# Designing a helical minibinder against a *Thiomonas* hemerythrin domain

The target is a hemerythrin domain-containing protein from an unclassified *Thiomonas*, and the sequence used may be a single domain of it. The binding site comprises two helices and the loop joining them. The binder is a 72-residue minibinder that meets this site with two helices of its own.

Target sequence: MELHMQTETFALLVKDHEMVKGIIEDLLETSPSAKKTRLELLKTLKKELLDHENLEERVVYPPLESRKATRDLTLEAYQEHHVVDQLLEELESLDFKDEAWKAKLTVLQENLLHHVQEEEKELFPKAEKALSKDQLKTMEQQIAQAKA

Starting design: SEEERRRRRKEALDRLFAFLVLLVARGMRNPWKRISADSSYSEEEKERRREALDAQADEIIEAIRKEIEALA

Structure prediction before any mutation:
Amino acid sequence: MELHMQTETFALLVKDHEMVKGIIEDLLETSPSAKKTRLELLKTLKKELLDHENLEERVVYPPLESRKATRDLTLEAYQEHHVVDQLLEELESLDFKDEAWKAKLTVLQENLLHHVQEEEKELFPKAEKALSKDQLKTMEQQIAQAKA
Amino acid sequence: SEEERRRRRKEALDRLFAFLVLLVARGMRNPWKRISADSSYSEEEKERRREALDAQADEIIEAIRKEIEALA
Repeated sequence: MELHMQTETFALLVKDHEMVKGIIEDLLETSPSAKKTRLELLKTLKKELLDHENLEERVVYPPLESRKATRDLTLEAYQEHHVVDQLLEELESLDFKDEAWKAKLTVLQENLLHHVQEEEKELFPKAEKALSKDQLKTMEQQIAQAKA
Repeated sequence: SEEERRRRRKEALDRLFAFLVLLVARGMRNPWKRISADSSYSEEEKERRREALDAQADEIIEAIRKEIEALA
């Protein structure tokens, strides 16, 4: 993957994106009979995704929300988190044997990929232009501390 | 505090368990890819073999859970 915005500031968040994408791919390759595997992968997906979203909404989005150049994308990103959260809750309520389970997981994957691409291709590069070097360094340190 | 150390240990063990589950799930990909790509298997036989692989993964995950619980 080639990212113009592969700076130190957002690198750990991009790594989170790869982690959660991978868990969804693992889930898609299970059969309905893999109850323990699906249960544990879904627990991990939920934890990693919600922790990641919380970090973004606490540390990353507020400074970007206050800037004209990044405000609209940031407000959209909050809403995309909400959509992903709802899809995850709905997926958790479906029986693993339900044919709709895989369909819901596919829709979750599509929405997550859209959100991740908007962040990596649009929001993060614009954040690098909109924030000062000191603000980016502070944000990088806050991200690293939250993940330590 | 002792309670804080216990919480941090539990969190570390939970993260280890989650990581090991990911490794088990990833370990099933290659065997399943070989089965899926083999045109000599009927669709029914591919499904049976997929179910066997998933059952094997579940057994491994349960064994890992017991070991992690023993460390807590």

All structures and binding effects described here are computational estimates, which only experiment could confirm.

Initially, the binder's first helix lays Phe17, Val21, Leu22 and Ala25 against target Ile23, Asp26, Glu40 and Leu41, while its Arg26 and Arg29 form salt bridges with target Asp26. On the second helix, Asp54, Asp58, Ile61, Glu62 and Arg65 contact the stretch from target Ser31 to Glu40. Each variant is made from, and compared with, the best design so far, called the template.

## 1. A25H and I61H

With A25H and I61H, the variant ranks far worse. In the template, binder Ala25 on the first helix rests against target Asp26 and Leu41, and Ile61 on the second touches target Thr37. The variant cannot be placed confidently on the target. Polar imidazole rings may fit poorly at these close contacts, although neither mutation is tested alone.

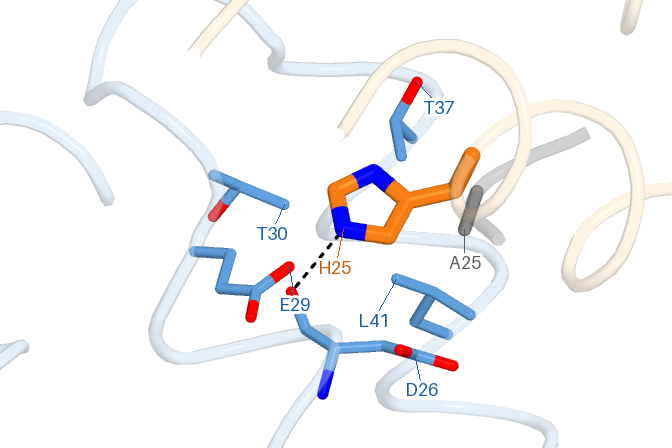
A25H near target Asp26 and Leu41, with the old side chain in gray, the new one in orange and target residues in blue. These views use one predicted model apiece and draw its polar contacts as dashes; the description keeps to bonds found in a majority of the models.

## 2. F17Y and V21H

Combining F17Y with V21H makes predicted binding much weaker. Binder Phe17 and Val21, a turn apart on the first helix, both lie against target Glu40, and Val21 also meets Leu41. No reliable binding mode remains after mutation. Both replacements add polarity to a nonpolar face, a plausible cost that cannot be divided between them.

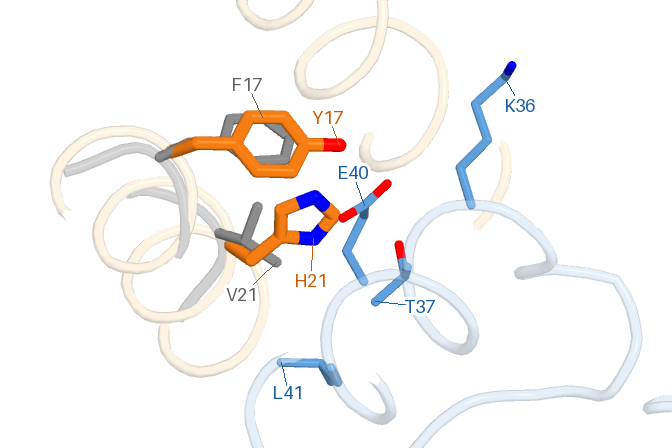
F17Y and V21H, with the variant laid onto the earlier design's pose, beside target Glu40 and Leu41.

## 3. R15Q and L22W

The variant carrying R15Q and L22W is inferior by the score. Both lie on the binder's first helix, where position 15 has no persistent target contact with either side chain. Leu22 packs against target Ile23, whereas Trp22 only grazes target Asp26 and Leu41. The salt bridge from binder Arg26 to target Asp26 also disappears, suggesting that the bulky indole disturbs its surroundings.

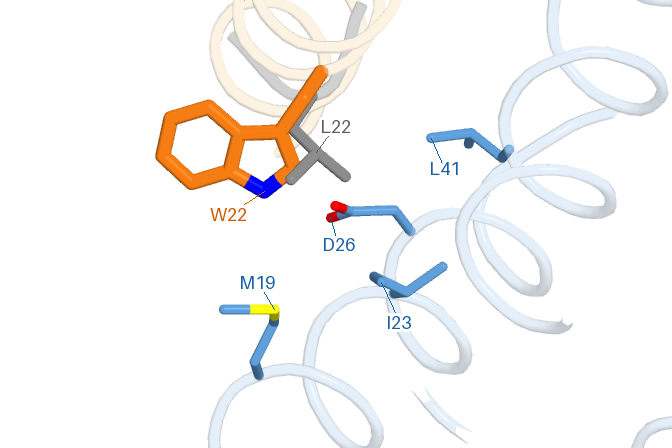
L22W among target Met19, Ile23, Asp26 and Leu41.

## 4. D58H

D58H lowers predicted affinity. Binder Asp58, on the second helix, nestles against target Ala34 and Lys36 and hydrogen-bonds to the backbone of Lys35, Lys36 and Thr37, as well as to the Thr37 side chain. With histidine, the binder's position becomes uncertain. A small carboxylate is well suited to accepting hydrogen bonds from the exposed amides at the start of a helix, and histidine probably cannot reproduce this cap.

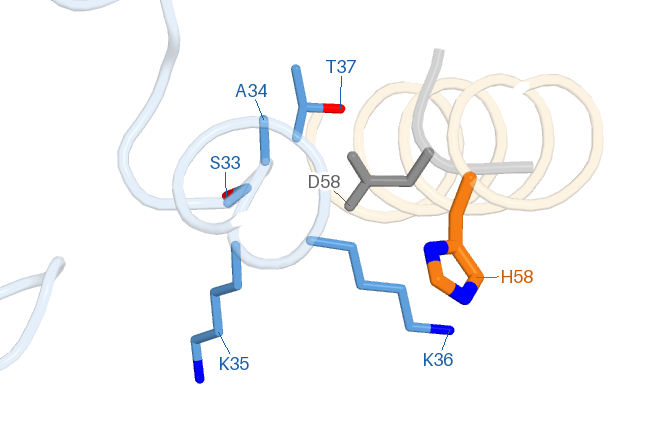
D58H beside target Ala34, Lys35, Lys36 and Thr37.

## 5. K33Q and R65E

Together, K33Q and R65E give stronger predicted binding. Binder position 33, on the first helix, makes no lasting contact before or after. On the second helix, Arg65 pairs with target Glu40, whereas Glu65 pairs with target Lys36, despite the like charge of Glu40 nearby. Binder Glu62 gives up its own salt bridge to Lys36, while Ile61 gains contact with that lysine and Ala25 loses contact with target Leu41.

The rearrangement around Lys36 may explain the gain, but R65E is not isolated. Both mutations enter the template.

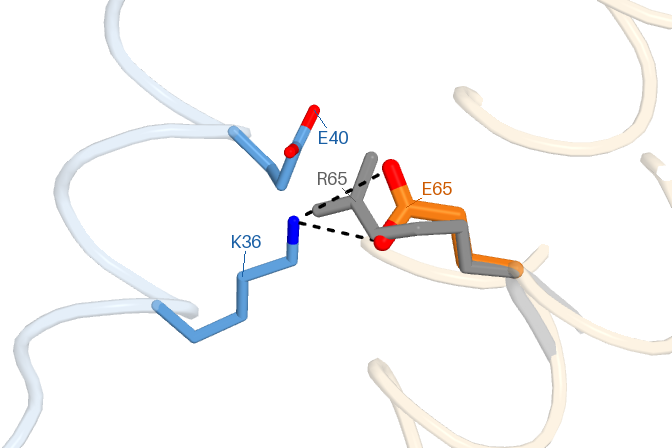
R65E with target Lys36 and Glu40.

## 6. A55R

The A55R variant ranks better and becomes the template. Neither alanine nor arginine at this position on the second helix holds a steady target contact, although the adjacent binder Asp54 now packs against target Ser33. Any benefit is presumably indirect, and the contacts do not establish its cause.

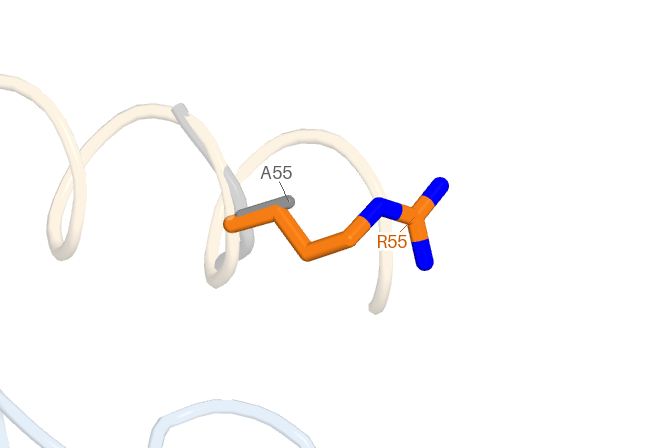
A55R, with no target residue close enough to be drawn.

## 7. R50Y

After R50Y, predicted affinity is far lower. In this template, Arg50 on the binder's second helix hydrogen-bonds to the backbone of target Glu29 and Thr30 and lies against Ser31. The tyrosine variant yields no dependable complex. A flexible arm ending in several hydrogen-bond donors suits exposed backbone carbonyls, which a rigid phenol is unlikely to satisfy in the same way.

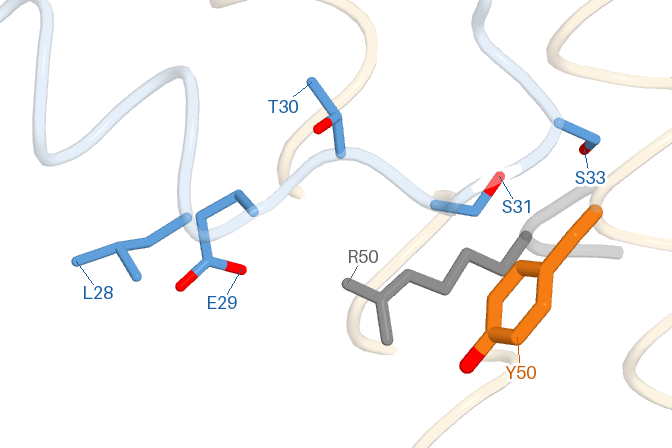
R50Y beside target Glu29, Thr30 and Ser31.

## 8. R26K and E51D

R26K with E51D leaves predicted binding essentially unchanged, and the template is kept. On the first helix, Lys26 only brushes target Asp26, losing arginine's packing and salt bridge. On the second, Asp51 hydrogen-bonds to target Ser31 and Ser33, where Glu51 simply rested against Ser33. Binder Trp32, Gln33 and Asp54 also gain contacts with target Ser31, Glu29 and Thr30, respectively. Gains around the loop may offset the lost salt bridge.

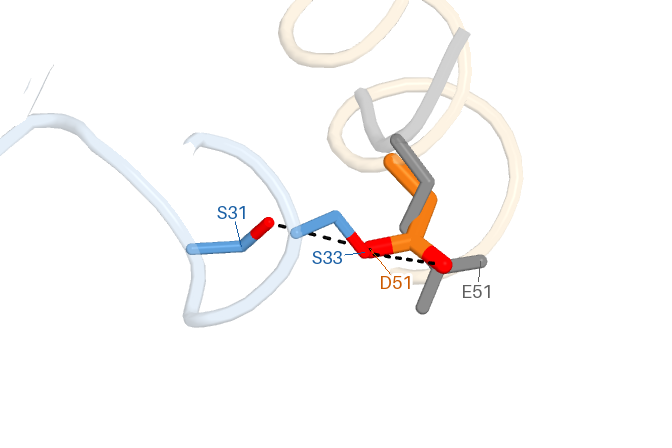
E51D with target Ser31 and Ser33.

## 9. L22Y

On its own, L22Y ranks worse. Like tryptophan, tyrosine gives up the binder's contact with target Ile23 and makes only glancing contact with target Asp26 and Leu41. New packing between binder Ala18 and target Thr44 does not make up the difference. This single mutation supports the inference that leucine fits the hydrophobic patch better than an aromatic ring does.

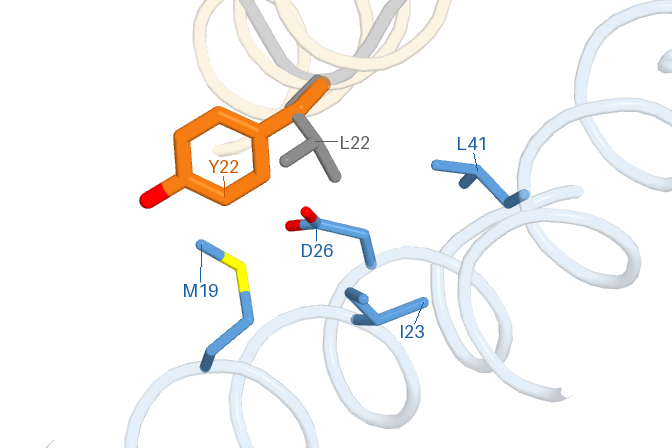
L22Y among target Met19, Ile23, Asp26 and Leu41.

## 10. V21I and L22K

Predicted binding is weaker with V21I and L22K. Binder Ile21 retains valine's contacts with target Glu40 and Leu41, and Lys22 still reaches target Ile23, but binder Asp54 loses contact with target Ser33. A charge beside a hydrophobic patch may be costly even when packing survives, though the larger Ile21 could also contribute.

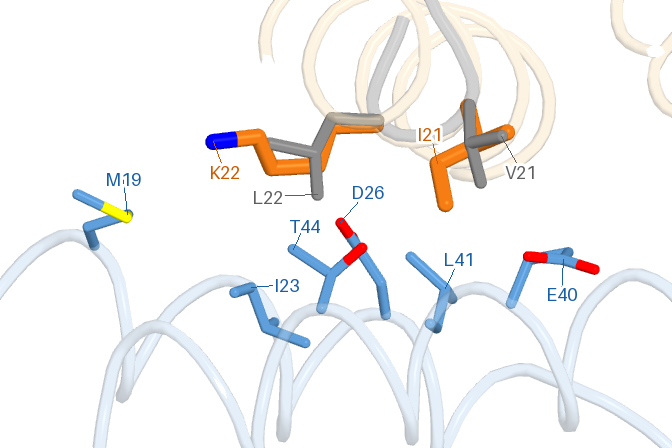
V21I and L22K near target Ile23, Glu40 and Leu41.

## 11. R29Q and R50Y

Pairing R29Q with R50Y produces a variant that is far inferior by the score. In the template, Arg29 on the binder's first helix forms salt bridges with target Glu25 and Asp26 and hydrogen-bonds to the backbone of Gly22, while Arg50 engages the backbone of target Glu29 and Thr30. The variant has no well-defined placement. Glutamine cannot form salt bridges, but R50Y alone already causes a large decline, so the effect of R29Q is unresolved.

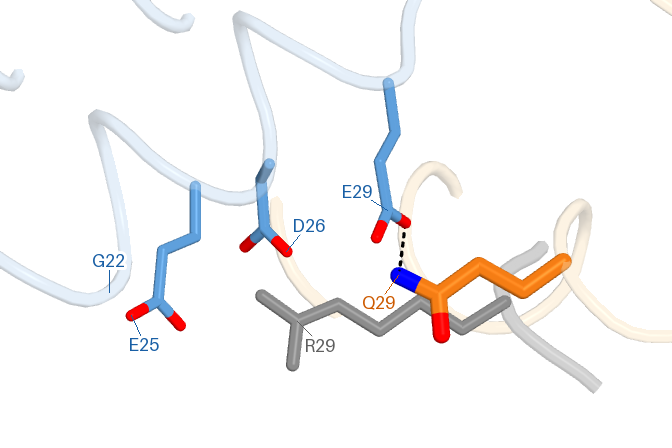
R29Q with target Gly22, Glu25, Asp26 and Glu29.

## 12. P31K and W32N

P31K and W32N together raise predicted affinity. Both sit in the binder's first helix, where position 31 has no stable target contact in either form. Trp32 hardly reaches target Glu29, whereas Asn32 hydrogen-bonds to its backbone, and binder Arg29 gains packing against target Glu25, Asp26 and Glu29. A small amide may suit this polar edge, and removing proline may relax the helix. The contributions are not separated, and both mutations are carried forward.

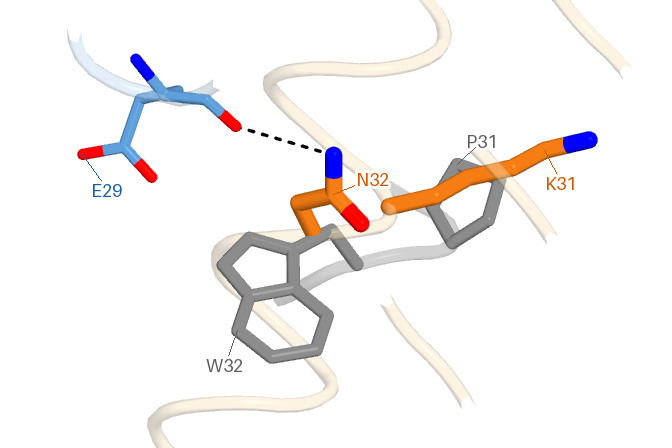
P31K and W32N near target Glu29.

## 13. L22I and D58L

The combination of L22I and D58L ranks much worse. Binder Leu22 now contacts both Met19 and Ile23 of the target, and Asp58 still caps the backbone from target Lys35 to Thr37. The variant cannot be docked with confidence. A leucine side chain accepts no hydrogen bonds, so loss of the cap is a likely cause, consistent with D58H. The different branching of Ile22 may add to the cost.

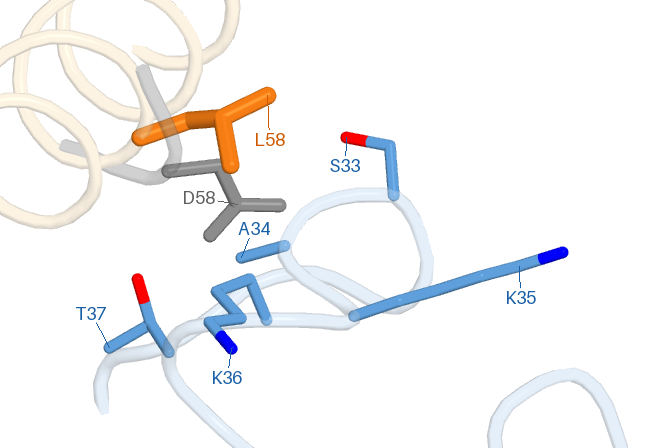
D58L beside target Ala34, Lys35, Lys36 and Thr37.

## 14. E2G and E69R

With E2G and E69R, the variant ranks level with the template, which is retained. These positions lie near opposite ends of the binder and have no sustained target contact before or after mutation, which probably explains why even a charge reversal is tolerated.

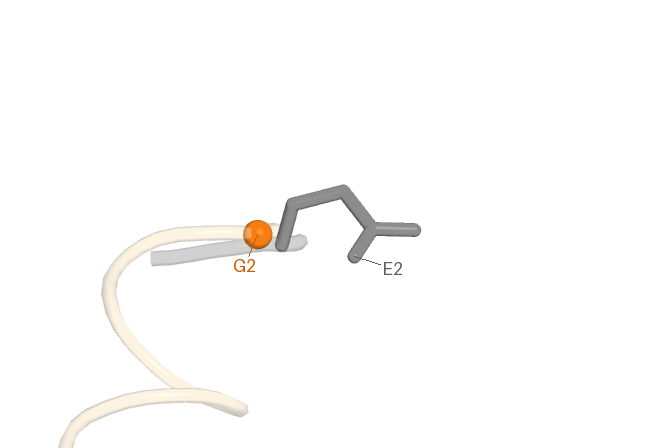
E2G, with no target residue near enough to be shown.

## 15. N30I and E47Q

Introducing N30I and E47Q makes little difference to predicted affinity. Neither binder position 30 on the first helix nor position 47 on the second engages the target consistently, with old or new side chains. The mutations are not adopted.

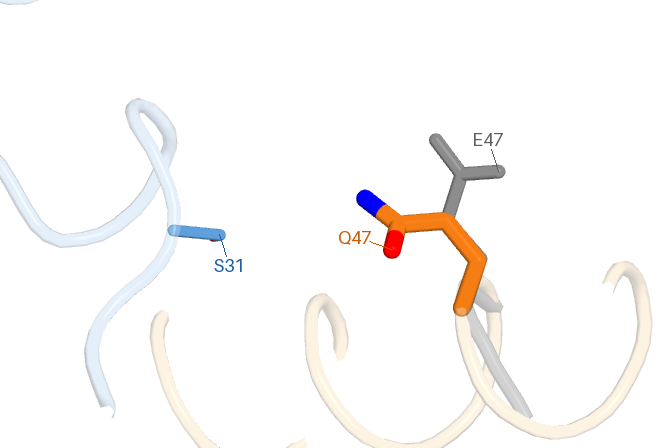
E47Q with target Ser31.

## 16. E2G and E67A

The variant bearing E2G and E67A is comparable by the score, and the template stands. Neither glutamate, one on each binder helix, holds a regular target contact, nor do the replacements. These outlying charges appear to matter little to the interface.

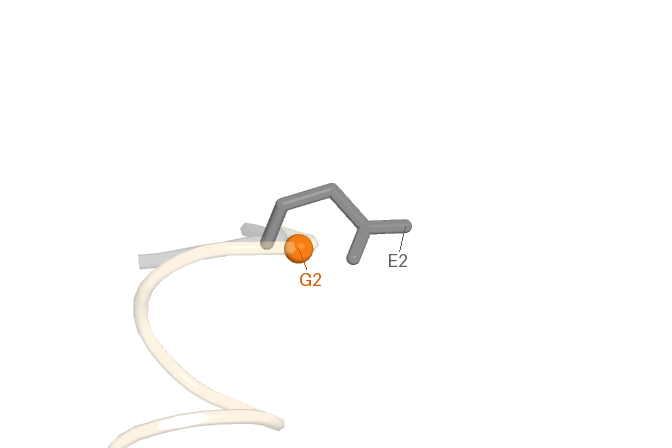
E2G, with no target residue within drawing range.

## 17. R29M and R55L

R29M with R55L weakens predicted binding. Binder Met29 keeps contact with target Glu29 but loses arginine's packing and salt bridges with target Glu25 and Asp26. Leu55 lies against target Ser33, which Arg55 only skims. Binder Arg26 stops packing against target Asp26 and gains a hydrogen bond to the backbone of Gly22, while binder Glu51 gains one to Ser33. Removing a positive charge from the acidic patch is the likeliest cost, although R55L also replaces a residue that earlier improved the ranking.

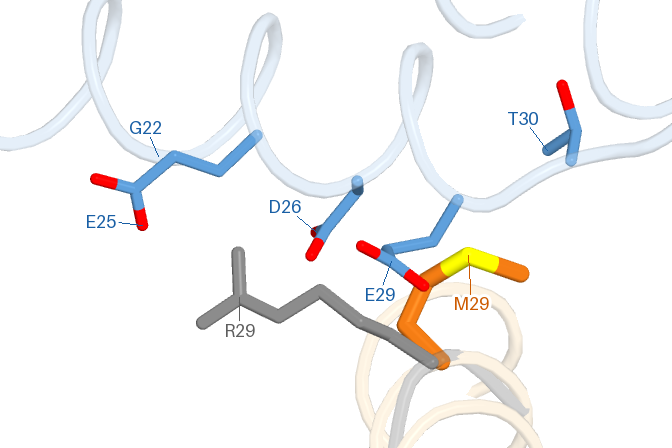
R29M with target Glu25, Asp26 and Glu29.

## What the target wants from a binder

The best design overall is variant 12, which carries P31K, W32N, K33Q, A55R and R65E. It ranks far better than the starting design, and its interface is predicted with confidence.

Final design: SEEERRRRRKEALDRLFAFLVLLVARGMRNKNQRISADSSYSEEEKERRREALDRQADEIIEAIEKEIEALA

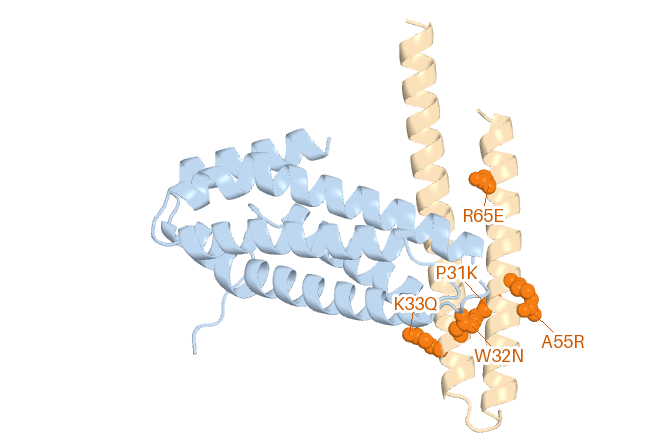
The final complex, with the target in pale blue, the binder in pale orange and the side chains that differ from the start as orange spheres.

The predictions favor a nonpolar face at binder positions 17, 21, 22, 25 and 61, with leucine at 22 against target Met19 and Ile23. Beside it, they favor arginine at 29 and probably 26, facing the target's acidic Glu25 and Asp26. The target loop and adjoining backbone call for well-placed hydrogen bonds, from binder Asp58 to Lys35 through Thr37, from Asp54 to Ser31, and from Asn32 to Glu29. Arginine is preferred over tyrosine at binder position 50, although it is not among the final model's steady contacts. Glu65 facing target Lys36 is supported only in combination with K33Q, as Asn32 is with P31K, and Arg55 seems to help indirectly.

The calculations discourage replacing Asp58, placing an aromatic residue at 22, removing the charge at 29, and introducing histidine or charge into the nonpolar face, though the last two lessons rest on paired mutations. Binder positions 2, 30, 47, 67 and 69 tolerate the substitutions tried, with no predicted gain.